# Designing a Minibinder for YybR

Our target was YybR, a putative bacterial HTH-type transcriptional regulator.

Target sequence: MTATEPARAAQPTVIDPSLLGEGCPTRRLLRLVGDKWTPIVLYCLSAGECRFGELHRLIPDISKKVLTQVLRKLEADGLVLRTINAGNVPTTTYRLTEAGHRLHEPVAMLCRWAEQNADVLAGYEPR

Starting binder sequence: SDEEELERIMRGMRGFLEDVLEELLPEVPGEEAEEFKALYRALMNAAIRLFEFPFRMRVRARRQ

Structure prediction before any mutation:
């Protein structure tokens, strides 16, 4: 019984295997946003640059230690830019890079969709 | 109350998006299914947290 099943002509739902394997940029970025606080930090910075203290006040439930860790990770990944601003007292501010804005956008789109469909979602009955 | 409504919407978001995931999974090749599911849920959870966060901010502002 060697009747061949036809080879799968194409894997219709498969994206480029390199995107699914070891270094898929989309997967790396989505794993980054799986952190509890990263989407919220990106949201706060999407509205404009902030000092550390301003971010902490906007997100009162985050510890300063965790906020520091998130900002360092985002800076290391090129998603946030830390700037030391000249002046009488030097200040440090954080802002999104272009890549940071692009990472935030899919989450923001889903959030906007939920806002636009809030009445339907409030009554949604799962199957 | 506003908080009860928020909870209903977030529950609806999760229910809807989980139902969509169940419809999508058969289309995903088996060796990729667990990673797809994990990424999908990470995006879903991020969106729910982001939806909730501004609401919580507005409630705190009104109590000041």
């Amino acid at each position: 019984m060697t009747a061949t099943e036809p080879a799968r002509a194409a894997q219709p739902t498969v994206i480029d295997p390199s995107l699914l394997g070891e270094g898929c940029p989309t997967r790396r970025l989505l794993r980054l946003v799986g952190d509890k606080w990263t989407p919220i930090v990106l949201y706060c910075l999407s509205a404009g640059e902030c000092r550390f203290g301003e971010l902490h006040r906007l997100i009162p439930d985050i510890s300063k230690k965790v906020l520091t860790q998130v900002l360092r990770k985002l800076e290391a990944d090129g998603l946030v830019l830390r700037t030391i601003n000249a002046g009488n007292v030097p200040t440090t501010t954080y802002r999104l890079t272009e890549a940071g804005h692009r990472l935030h956008e899919p989450v923001a789109m889903l959030c906007r969709w939920a806002e636009q469909n809030a009445d339907v979602l409030a009554g949604y009955e799962p199957r | 109350s506003d908080e009860e409504e928020l909870e209903r919407i977030m529950r609806g978001m999760r229910g809807f998006l989980e139902d969509v995931l169940e419809e999508l999974l058969p289309e995903v090749p088996g060796e990729e299914a667990e990673e797809f599911k994990a990424l999908y849920r990470a995006l879903m959870n991020a969106a729910i947290r982001l939806f909730e966060f501004p609401f919580r901010m507005r409630v705190r502002a009104r109590r000041q």

Nothing here rests on measurement: every structure and every outcome was computed.

## The nonpolar faces of the binder's helices

We began with a double replacement in the binder, L43->K/F53->W. Both sites lay on the second helix, L43 against target P106 and V107, and F53 among target I40, Y43, C44 and I59. When the pair was introduced, predicted binding weakened drastically, so the starting design remained the current lead. The variant could not be placed reliably on the target. Burying a charged lysine was a plausible cause, but the bulkier tryptophan may also have contributed.

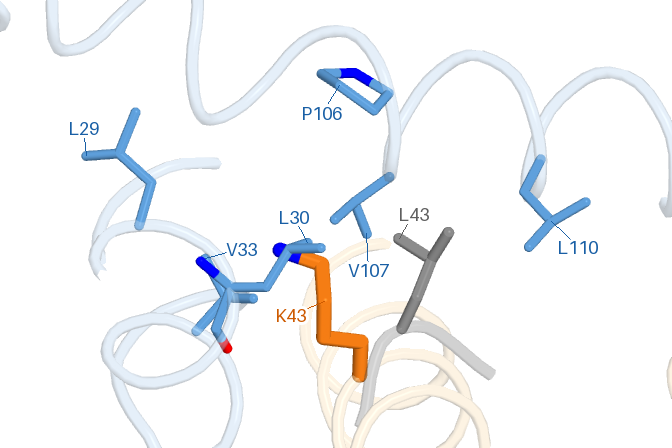
L43->K, overlaid on the earlier pose near target P106, V107 and L110, with the old side chain gray, the new one orange and target residues blue. In every panel, a dashed line is a polar contact in that particular model; only those that persist from model to model count as bonds in the text.

Round two took us to the first helix with I9->Y, where isoleucine touched target A118, L121 and A122. Placed in the current lead, it shifted predicted binding unfavorably, and I9 stayed. Tyrosine kept the alanines but lost L121, and far away binder E35 lost its salt bridges to target R27 and R31. Perhaps the long ring fitted this surface poorly and nudged the whole binder.

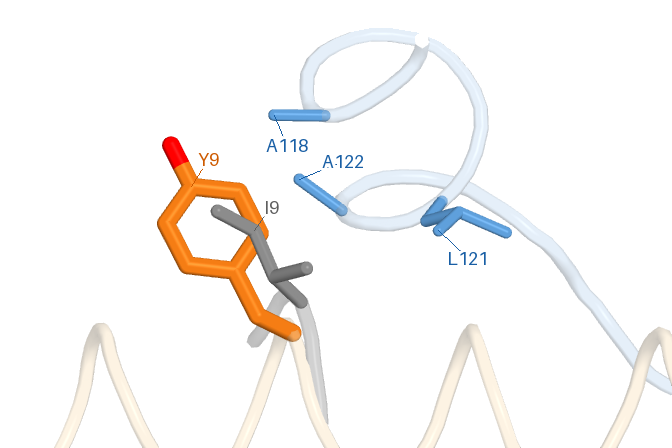
I9->Y beside target A118, L121 and A122.

Next came F53->I, replacing the ring that lay against target I40, Y43, C44 and I59. With isoleucine installed, the design was modelled as an inferior binder and was dropped. Of those partners only I40 remained, and the binder shifted on the target. The shorter side chain, although hydrophobic, apparently could not span the patch.

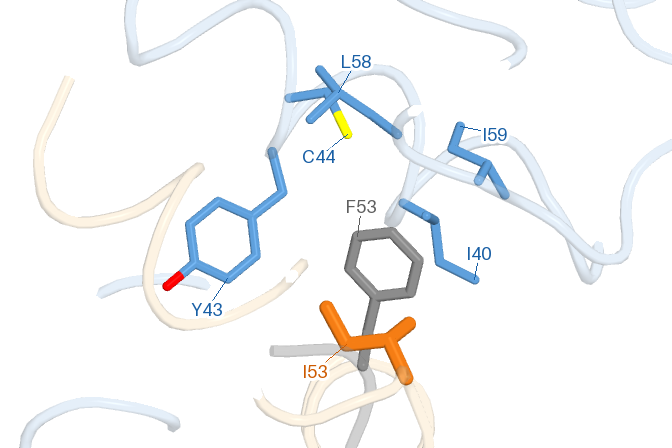
F53->I with target I40, Y43, C44, L58 and I59.

Round four was M13->F, on the first helix, where methionine touched only target A114. The predicted outcome for engagement of the target was an improvement, and this became the current lead. Phenylalanine kept A114 and added target L110, W113 and L121. A broader, less flexible side chain probably filled this hydrophobic space better than slender methionine.

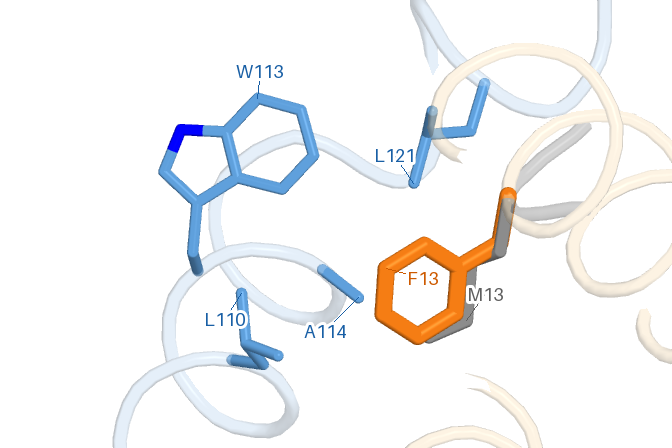
M13->F among target L110, W113, A114 and L121.

## The flanks of the interface

Close by was G15->A, at a glycine that only grazed target Y124 and P126. Predicted affinity for the variant stayed about the same, and the current lead kept its glycine. The new methyl group did settle against both residues, but seemingly buried too little surface to matter alone.

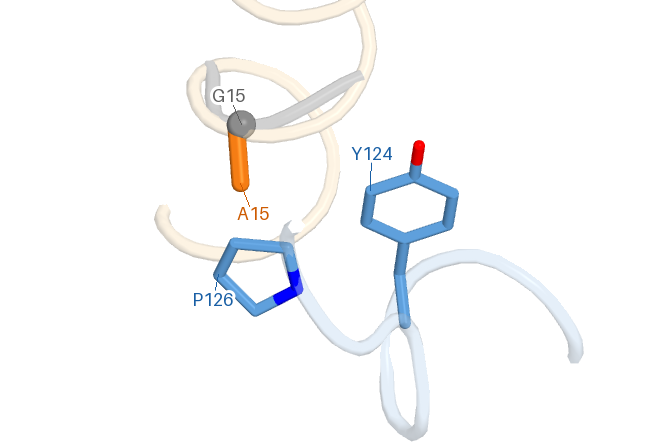
G15->A next to target Y124 and P126.

Round six, L39->E, replaced a second-helix leucine resting on target R27, L30 and R31. When it was introduced, computed binding was left essentially unchanged, so L39 stayed. Glutamate still touched R27 and L30 and formed a salt bridge with R27. Beside an arginine, charge pairing may have made up for lost hydrophobic character.

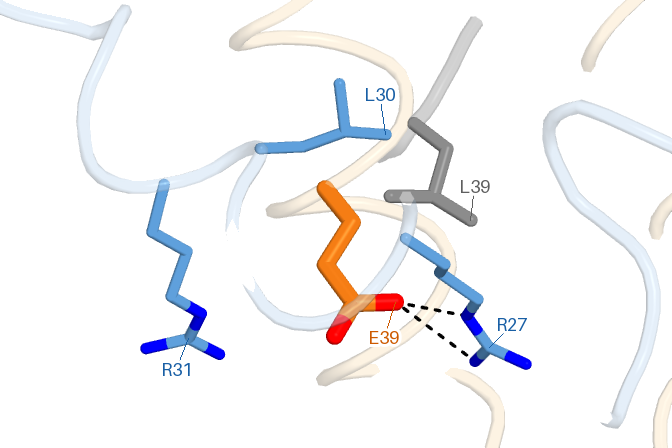
L39->E facing target R27, L30 and R31.

Then came L24->I, at a first-helix position with no lasting hold on the target. Placed in the current lead, it left predicted binding about where it was and was not adopted. Isoleucine found no stable partner either, which likely explained the indifference.

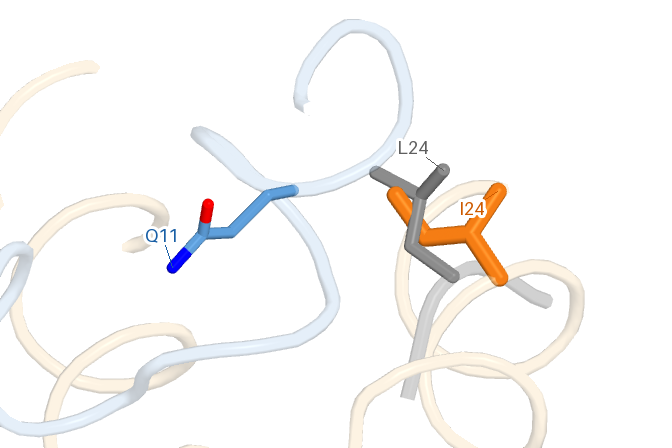
L24->I, shown with target Q11.

Round eight combined E32->D/A42->V on the second helix. E32 had no persistent target contact, while A42 brushed target L30, R31, V33 and G34. With both installed, the design was predicted to be a far inferior binder and was discarded. D32 remained unengaged, and V42 pressed against V33. Those contacts did not explain so large a loss. Valine may have crowded a tight spot, and both new residues generally suit helices less well than the old ones.

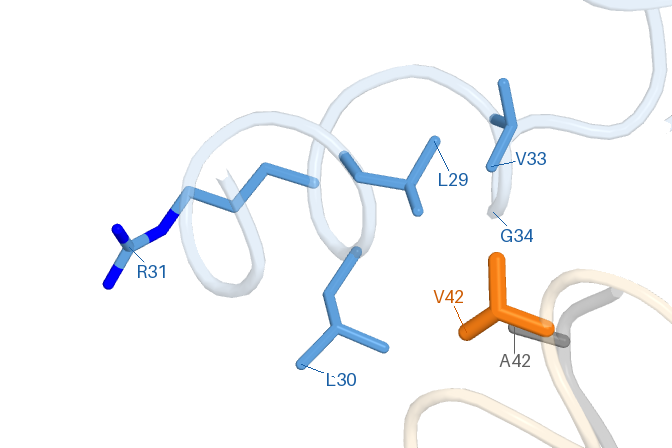
A42->V near target L29, L30, R31, V33 and G34.

Farther along that helix we had P54->K, where proline leaned on target Y43. The computed outcome for target engagement was an improvement, and K54 joined the current lead. Lysine preserved the Y43 contact and made a salt bridge to target E115, while binder A46 picked up target L32. The gain could have come from the charge pair, from relieving the helix of a proline, or from both.

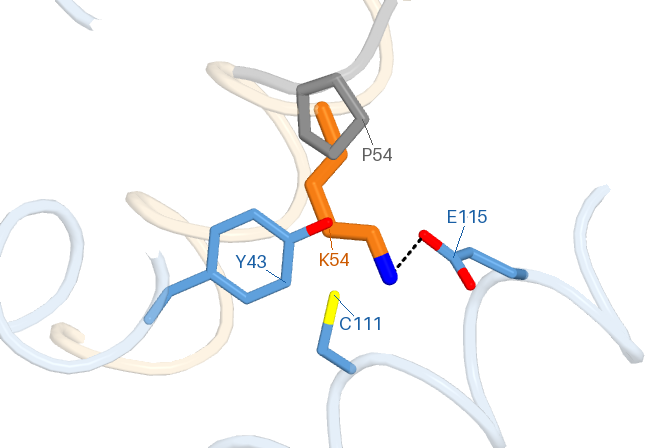
P54->K with target Y43, C111 and E115.

Round ten reversed a charge near the binder's N-terminus with E5->R, at a glutamate lacking any regular target partner. Predicted affinity held roughly level, and E5 was retained. Arginine did form a salt bridge with target D119. An exposed ion pair competes with water, which may be why this one brought so little.

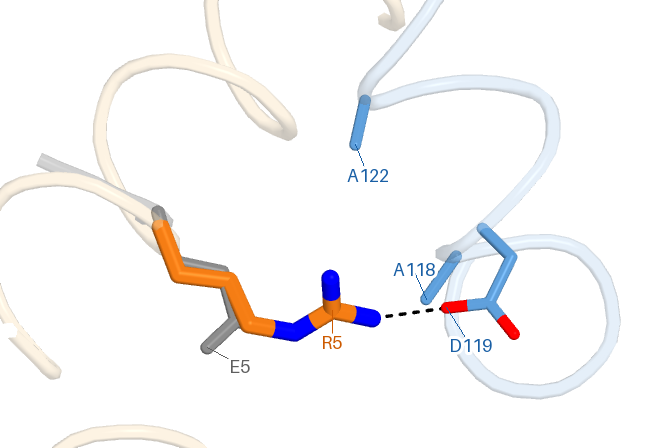
E5->R near target A118, D119 and A122.

The same reversal followed on the second helix, E35->R, where the glutamate had no dependable target contact in the current lead. When arginine was introduced, modelled binding hardly changed, and the replacement was not kept. R35 lay against target T26, and binder L39 gained target L30. These additions were presumably too peripheral to count.

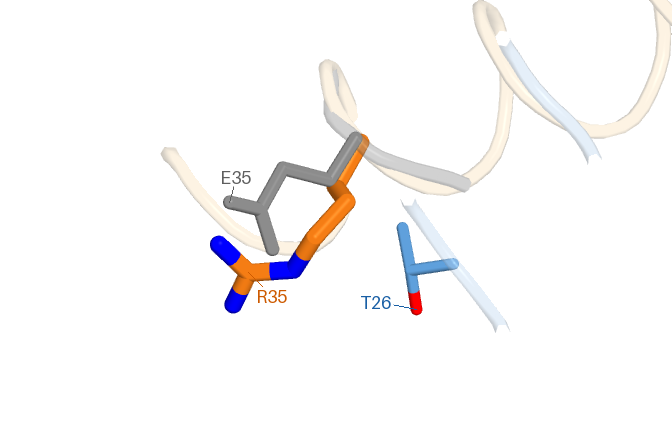
E35->R beside target T26.

## Along the target's C-terminal stretch

Round twelve was F13->L, removing the ring that sat among target L110, W113, A114 and L121. Placed in the current lead, leucine left expected binding much as it was, and F13 stayed. It lost L110 but held the others. So aromaticity seemed dispensable here; what leucine and phenylalanine shared, unlike the starting methionine, was contact with W113 and L121.

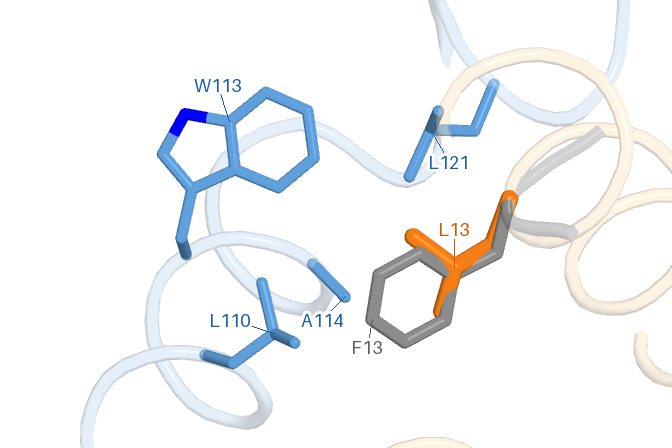
F13->L among target L110, W113, A114 and L121.

We stayed on the first helix for L17->Y/E23->K. L17 touched target L110, and E23 formed a salt bridge with target R127. With these installed, the design proved far inferior in predicted binding and was set aside. Y17 made no sustained contact, K23 merely skimmed R127, and binder F13 lost L110, although binder M44 gained it. Disturbed packing and a positive charge facing arginine were both credible causes, and this round could not separate them.

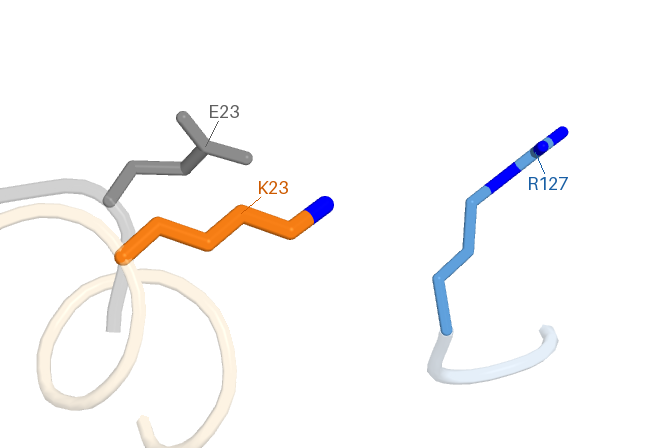
E23->K opposite target R127.

## Around target K36 and the outer contacts

Round fourteen paired G15->A/R49->D. The glycine lay lightly against target Y124 and P126, and the second-helix arginine ran alongside target K36. The predicted outcome for engagement was an improvement, and both replacements entered the current lead. A15 nestled against Y124 and P126, and D49 kept the K36 contact. Elsewhere, binder E35 paired with target R27, and binder L39 reached target L30.

Because A15 alone had been neutral in an earlier design, position 49 was the likelier source, though the two may have cooperated. No salt bridge to K36 appeared, so relief of repulsion between positive charges was a reasonable reading.

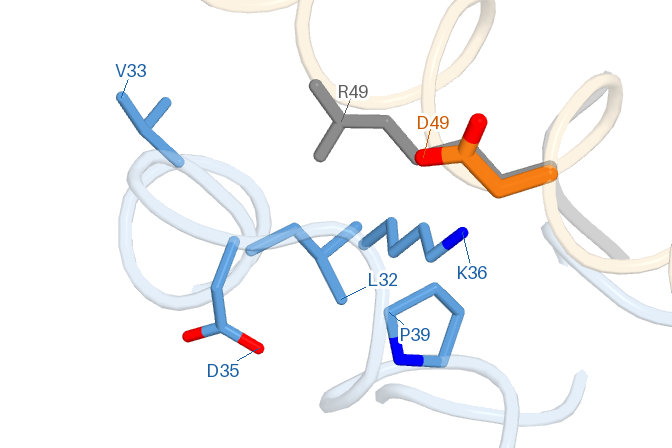
R49->D near target L32, V33, D35, K36 and P39.

Next was A46->S/R60->L, both on the second helix. A46 was tucked against target L32, P39 and V107, and R60 made a salt bridge with target D61. Predicted affinity for this variant fell steeply, and the current lead stood. No trustworthy bound arrangement emerged, leaving us no new contacts to inspect. A hydroxyl in a nonpolar niche, the removal of a charge pair, or both could have been responsible.

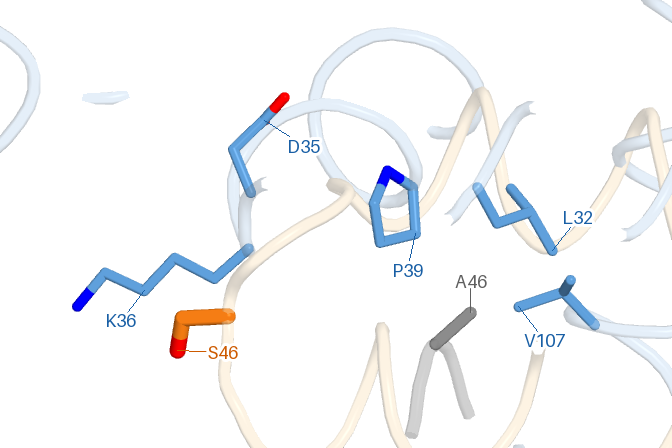
A46->S, overlaid on the earlier pose near target L32, P39 and V107.

Round sixteen, D49->E, lengthened the acidic side chain touching target K36. When it was introduced, predicted binding was essentially unaltered, so D49 remained. Glutamate touched K36 as well, suggesting that charge mattered more than length here.

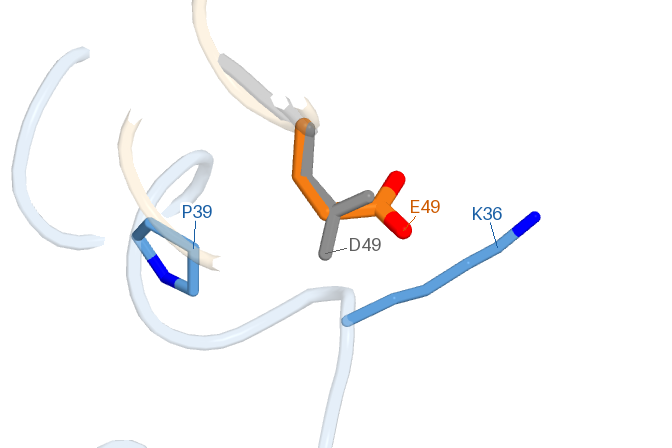
D49->E beside target K36 and P39.

Round seventeen brought R8->Y/L39->V. On the first helix R8 rested on target A122, while on the second L39 covered target T26, R27, L29 and L30. Placed in the current lead, the pair left computed binding about where it was and was not carried forward. Y8 still met A122, and V39 kept all but R27. Both sites appeared tolerant, although opposing effects could have cancelled.

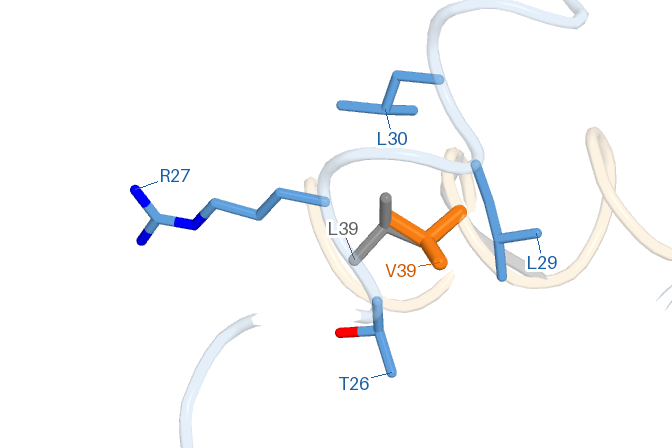
L39->V facing target T26, R27, L29 and L30.

## The interface as a whole

The best design carried M13->F/G15->A/R49->D/P54->K. It was predicted to bind far better than the starting design, and its interface was modelled with confidence.

Final binder sequence: SDEEELERIMRGFRAFLEDVLEELLPEVPGEEAEEFKALYRALMNAAIDLFEFKFRMRVRARRQ

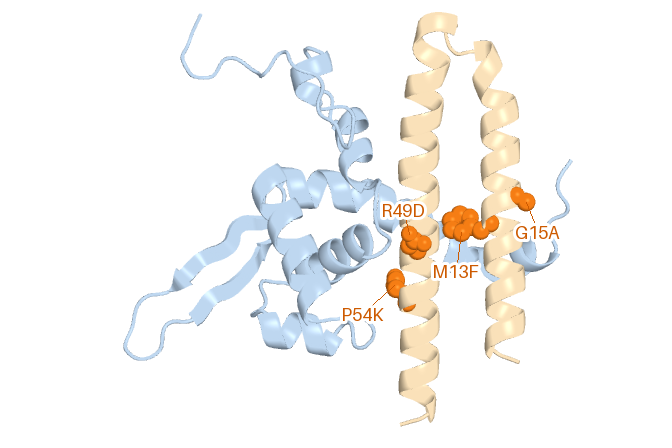
The final complex, with the target pale blue, the binder pale orange and the side chains that differ from the start as orange spheres.

So what did YybR want from a binder? On the first helix, the predictions favored isoleucine over tyrosine at 9, and phenylalanine or leucine at 13 to reach target W113 and L121. On the second, they favored phenylalanine over isoleucine at 53, spanning target I40, Y43 and I59. Binder F16, L17, L43, A46, L50 and F51 supplied much of the remaining hydrophobic face, though none was tested alone.

Around that face, the predictions favored lysine over proline at 54, near target E115, and an acid at 49, near target K36, tested with alanine at 15. Binder positions 5, 24, 35 and 39 accepted the replacements tried without clear benefit, even where a new salt bridge formed.

The largest predicted losses all came from paired replacements, so individual blame remained uncertain. With that caution, the predictions argued against polar groups at binder positions 17, 43 and 46, extra bulk at 42 and 53, aspartate at 32, and giving up the salt bridges from binder E23 and R60 to target R127 and D61.